User: The target is a thioredoxin family protein from Hyalangium.

Target sequence: MSGKPQEVNGEALARAVASSPVPVLVDLWAPWCAPCRAATPVVEAVGKAQAGRLLVLKLNTDEHPQAASALGVRGIPTFVVYAQGREVARRSGLMPRAEMERWVMEAQGGSAGMRT

Starting nanobody: QVQLVESGGGLVQAGGSLRLSCAASGYTSSIQYVGWFRQAPGKEREGVAAMIIGLGTTLYADSVKGRFTISRDKGKNTVYLQMDSLKPEDTATYYCAAYVDSSESVLELQWGQGTQVTVSS

Co-folded model of the target and the binder:
Amino acid sequence: MSGKPQEVNGEALARAVASSPVPVLVDLWAPWCAPCRAATPVVEAVGKAQAGRLLVLKLNTDEHPQAASALGVRGIPTFVVYAQGREVARRSGLMPRAEMERWVMEAQGGSAGMRT
Amino acid sequence: QVQLVESGGGLVQAGGSLRLSCAASGYTSSIQYVGWFRQAPGKEREGVAAMIIGLGTTLYADSVKGRFTISRDKGKNTVYLQMDSLKPEDTATYYCAAYVDSSESVLELQWGQGTQVTVSS
Repeated sequence: MSGKPQEVNGEALARAVASSPVPVLVDLWAPWCAPCRAATPVVEAVGKAQAGRLLVLKLNTDEHPQAASALGVRGIPTFVVYAQGREVARRSGLMPRAEMERWVMEAQGGSAGMRT
Repeated sequence: QVQLVESGGGLVQAGGSLRLSCAASGYTSSIQYVGWFRQAPGKEREGVAAMIIGLGTTLYADSVKGRFTISRDKGKNTVYLQMDSLKPEDTATYYCAAYVDSSESVLELQWGQGTQVTVSS
């Protein structure tokens, strides 16, 4: 697995979330959105760093407004982490790579339960 | 800081027409996207039509293509939805929404209060 972000519609997103054996990072974006475009290399770098351990998806909110509405998108870019079929973290806005890597790792660890 | 106010809703017979208006105020130069959404009772809110301001691109849901037209009056900061050949299934609350620039590296979606459209047979 390359860890490359894959473009999906709402149905493909739902299927991936339900069946993925690894956590799913979803980038909710639009092509005309400048901070969304700036986030692309960040999301790519995170996916590459966790290739085989993280599935990375992109959903174009212009092309799939019903899916975006159903997901409760209130800003773009918005990033959502799913683990074991459920949403475990959500965050809006461009962030530096190190911050996103930490956030995604924390979401995975936090969603795996309390390890105390 | 953008406020959106919808108007032009009402009761109309099937086959009729209505024009909805979305008047924007505040920092309107920050608006990058204006869209119309609708929600019928018991159903999910769905996108109907949208305009990408910088590109002039328009987008339509398949269910309204050829019947609805989104347009803009830049001088009045107003976006319109012309709805022709209305059907009872077009009955819904219609909402205007806009993505606006933010200094926080995110475009935030701002919503109007909605306007009711009822299409009788």

What does the site look like?

Advisor: It includes the target's W32 to P35, T61 and D62 with the helix after them, V73 to P77, and S92 to L94. All structures and binding effects described here come from computational prediction, not from laboratory measurement. Nanobody numbering is sequential along the chain.

User: What do Y33->F, L59->I and L107->F do to the nanobody?

Advisor: This design ranks far lower than the start, which remains the working design. Originally, binder Y33 touches target W32, binder L59 meets target D62, and binder L107 lies against target W32 and C33 while forming a backbone hydrogen bond with target I76. The variant has no reliable predicted placement, so contacts cannot identify the cause.

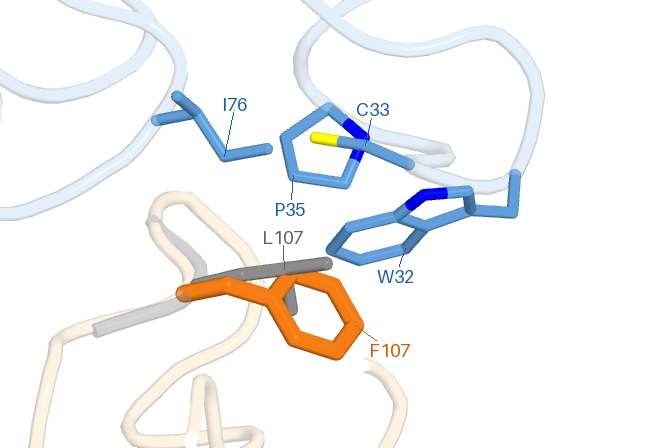
Binder L107->F beside target W32, C33, P35 and I76, with the old side chain gray, the new one orange and the target blue. Throughout, dashed lines are the polar contacts of just the one model drawn; the discussion ignores those that don't recur across predictions.

User: What about Y33->R, G54->A and V106->I?

Advisor: They come out ahead in the prediction and enter the working design. In CDR1, R33 keeps the contact with target W32 and adds a salt bridge to the negatively charged target D62. In CDR3, the larger I106 reaches target S92 as well as G75 and G93. Binder position 54 makes no steady contact either way. The charge pairing plausibly contributes, but no substitution is isolated.

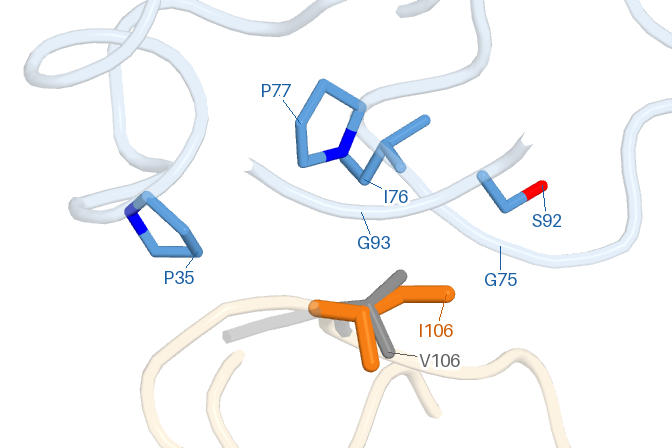
Binder V106->I among target P35, G75, I76, P77, S92 and G93.

User: And Q32->G, Y99->F and D101->R?

Advisor: Together they are expected to help, and all are carried forward. Binder F99, in CDR3, covers target W32, G75 and I76 as tyrosine did, suggesting this largely nonpolar patch needs no hydroxyl. Binder position 32 still only grazes target W32, and binder 101 has no steady partner. Elsewhere, binder R45 gains a backbone hydrogen bond to target S69 and binder L59 gains contact with target D62, while binder L107 loses target C33.

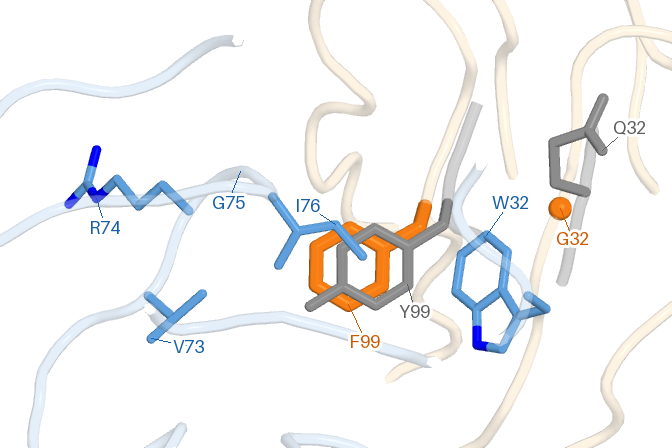
Binder Y99->F and Q32->G with target W32 and V73 to I76.

User: How does L109->W fare?

Advisor: It ranks far lower, so leucine stays. Both side chains at this CDR3 position rest against target R74, with the backbone hydrogen bond intact, but the bond from binder R45 to target S69 disappears. The bulky indole may shift how the framework sits.

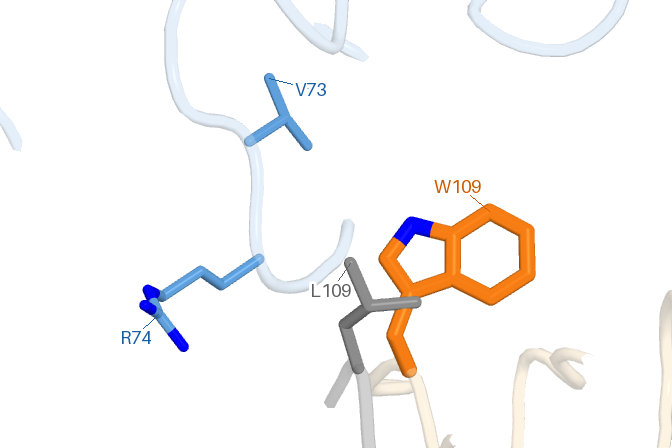
Binder L109->W next to target V73 and R74.

User: What happens with L107->F alone?

Advisor: The design ranks higher and becomes the working design. Like leucine, phenylalanine touches target W32 and P35 and keeps the backbone bond to target I76, but it also reaches target C33. Its broad ring probably fills this hydrophobic spot better. The first design also carried this substitution, so that poor result presumably reflects its companion substitutions or the different background.

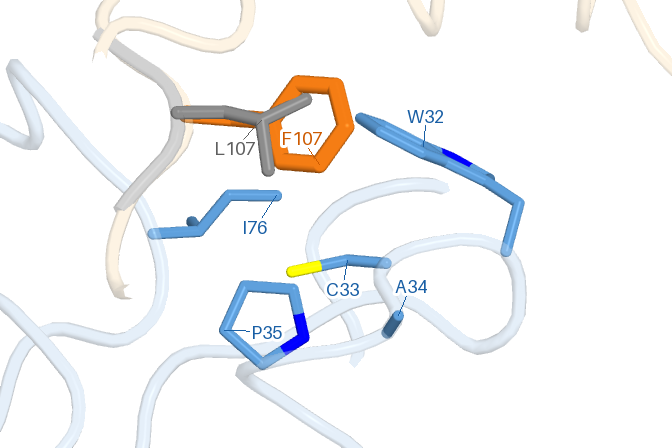
Binder L107->F with target W32 to P35 and I76.

User: Does I52->V matter?

Advisor: The prediction is about level, and the working design keeps isoleucine. Either CDR2 residue leans on target W32, so the extra methylene appears dispensable.

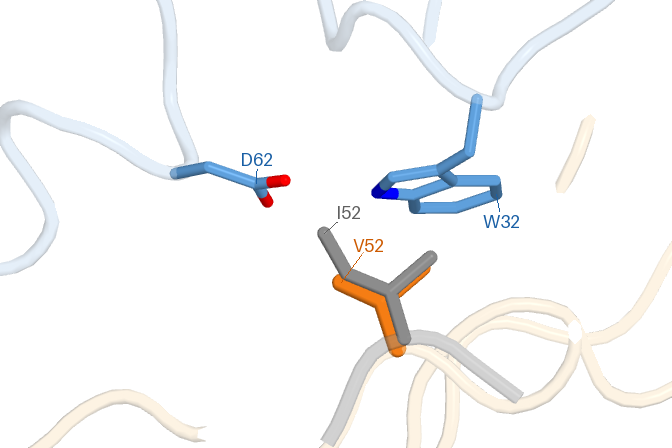
Binder I52->V near target W32 and D62.

User: What of F99->I, S105->H and I106->T?

Advisor: This set comes out behind in the prediction and is dropped. Binder I99 loses target G75. Binder T106 trades firm contact with target S92 and G93 for light brushes there and nearby, while binder H105 retains serine's contact and backbone bond with target L94. Looser nonpolar packing may be responsible, even though binder R33 gains packing against target D62.

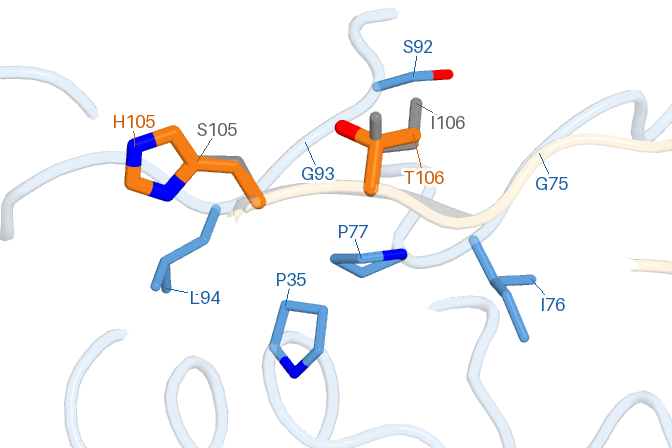
Binder S105->H and I106->T with target P35, G75 to P77 and S92 to L94.

User: How about G32->L, L59->T and S105->N?

Advisor: These are expected to hurt greatly, and none is kept. Binder L32 presses on target W32, which glycine only skimmed, and the shorter framework residue T59 no longer holds contact with target D62. Binder N105 preserves the interactions with target L94. Crowding at one spot or lost contact at the other could contribute.

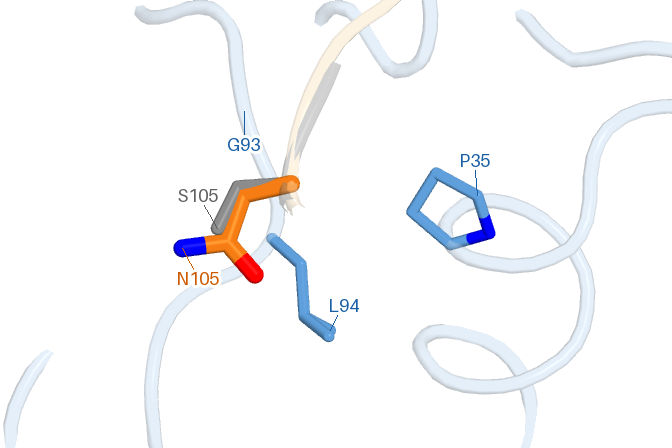
Binder S105->N beside target P35, G93 and L94.

User: And G32->Q, F99->W and F107->V?

Advisor: The combination ranks lower, leaving the working design unchanged. Binder Q32 sits more firmly on target W32, binder W99 adds target R74, and binder V107 keeps phenylalanine's partners, though binder L59 loses target D62. Touching more of the target in places evidently need not improve the overall fit.

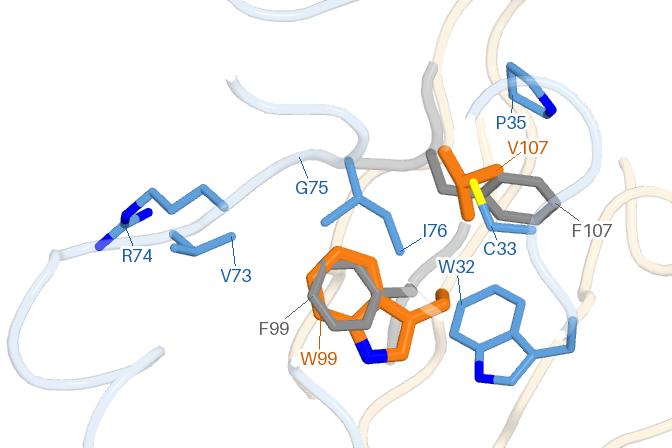
Binder F107->V and F99->W with target W32, C33, P35 and V73 to I76.

User: What does G32->T do by itself?

Advisor: It falls far behind in the prediction, so glycine stays. A glancing contact with target W32 becomes a full one, with no other contact change to explain the drop. Perhaps CDR1 benefits from glycine's backbone freedom, or from the room it leaves beside the target's ring.

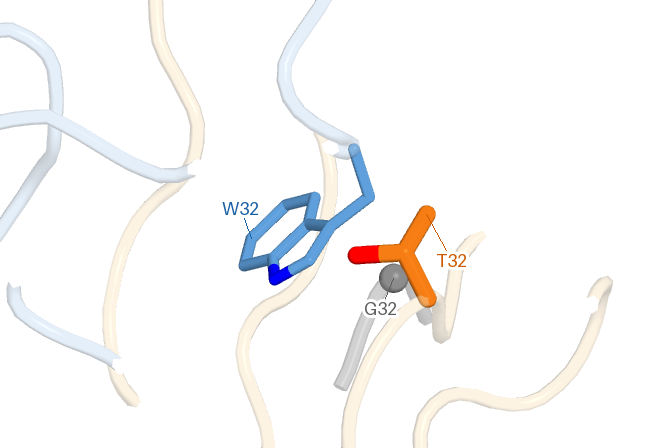
Binder G32->T beside target W32.

User: What about F99->D, F107->V and E108->P?

Advisor: That design ranks far lower and is set aside. It cannot be placed with confidence, so its contacts are unknown. It removes both CDR3 rings from target W32, puts a charge where a nonpolar patch was covered, and stiffens binder position 108, which lightly touched target R74 and G75. Any of these could matter.

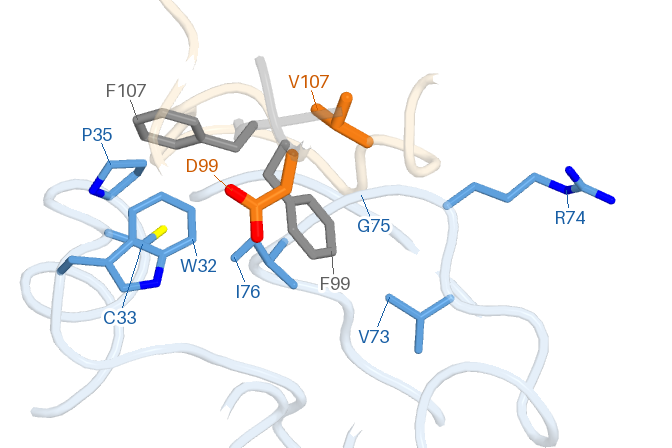
Binder F107->V and F99->D laid onto the earlier design's pose, with target W32, C33, P35 and V73 to I76.

User: Suppose R101->D, I106->V and F107->L restore those starting residues?

Advisor: The reversal is expected to hurt considerably and is not adopted. Binder position 101 loses the faint contact with target A34 and P35 that it has in the working design. Binder V106 exchanges target S92 for G75, binder L107 lets go of target C33, and binder L59 leaves target D62. This fits the earlier gain from phenylalanine, though its share here is unclear.

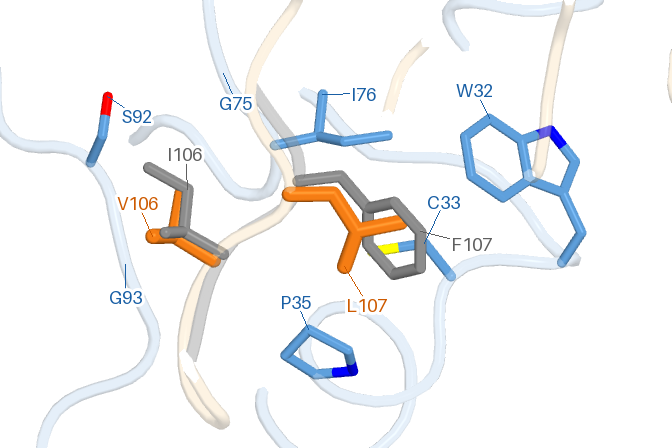
Binder F107->L and I106->V with target W32, C33, P35, G75, I76, S92 and G93.

User: And F107->P?

Advisor: Proline comes out far behind in the prediction, so phenylalanine remains. No dependable complex emerges. Proline lacks both the aromatic ring and a backbone NH, so it probably disrupts the packing around target W32, C33 and P35 and the backbone pairing with target I76.

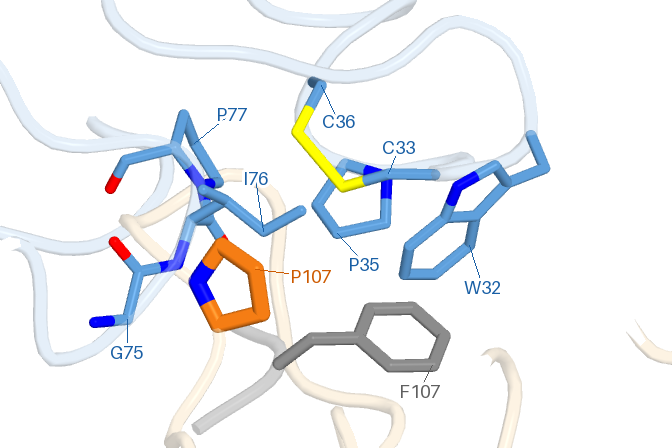
Binder F107->P laid onto the earlier design's pose, with target W32, C33, P35, C36 and G75 to P77.

User: How do G32->L, R33->K and E108->Q compare?

Advisor: They rank lower and are discarded. Binder K33 keeps the contact with target W32 and the salt bridge to target D62, but lacks arginine's hydrogen bond to the target T61 backbone. Arginine's branched tip may be better at serving both polar partners. However, binder L32 again presses on target W32, so the cause is ambiguous. Binder Q108 still just brushes target R74 and G75.

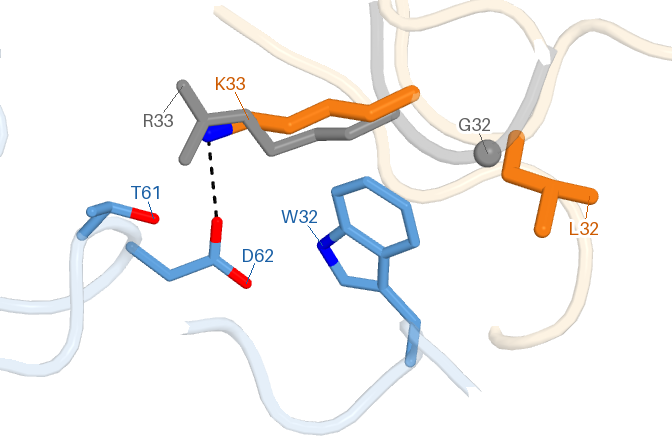
Binder R33->K and G32->L with target W32, T61 and D62.

User: What is the effect of F99->S?

Advisor: It is expected to hurt, and the working design keeps its ring. Serine still meets target W32 but loses target G75 and I76, apparently being too small and polar to span the patch.

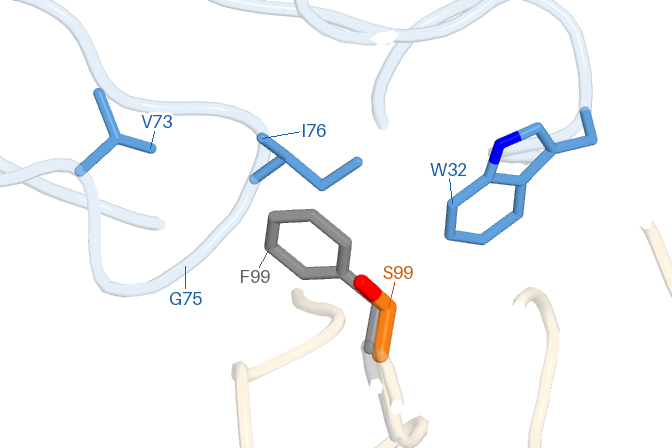
Binder F99->S with target W32, V73, G75 and I76.

User: And G32->A, S105->V and F107->I?

Advisor: This design ranks far lower and is not retained. Binder A32 makes fuller contact with target W32, binder V105 and I107 keep their predecessors' partners, and binder F99 loses target G75. Those small changes do not readily explain so large a drop.

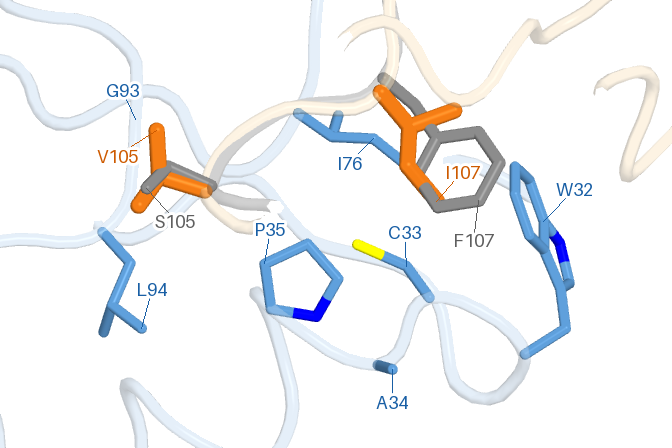
Binder F107->I and S105->V with target W32 to P35, I76, G93 and L94.

User: Which design is best overall?

Advisor: The one carrying Q32->G, Y33->R, G54->A, Y99->F, D101->R, V106->I and L107->F. It ranks far higher than the start, with a confidently predicted interface.

Its sequence: QVQLVESGGGLVQAGGSLRLSCAASGYTSSIGRVGWFRQAPGKEREGVAAMIIALGTTLYADSVKGRFTISRDKGKNTVYLQMDSLKPEDTATYYCAAFVRSSESIFELQWGQGTQVTVSS

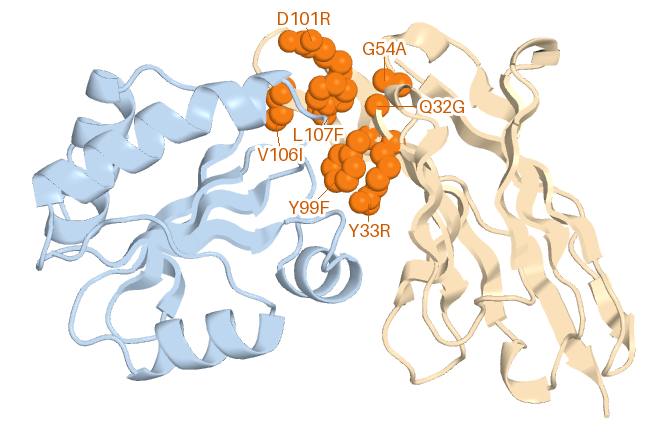
The whole final complex, with the target pale blue, the binder pale orange and side chains that differ from the start as orange spheres.

User: What does this target want from a binder?

Advisor: The predictions favor nonpolar cover around target W32: phenylalanine at binder 99 and 107, and isoleucine or valine at binder 52. They also favor a CDR3 whose positions 105, 107 and 109 pair through the backbone with target L94, I76 and R74. On evidence from grouped substitutions only, they prefer binder R33 facing target T61 and D62, binder L59 against target D62, and binder I106 over target S92 and G93.

Glycine is favored at binder 32, where every design replacing it ranks lower, although only threonine is tested alone. The other binder substitutions most clearly worth avoiding, as modelled, are serine at 99, proline at 107 and tryptophan at 109.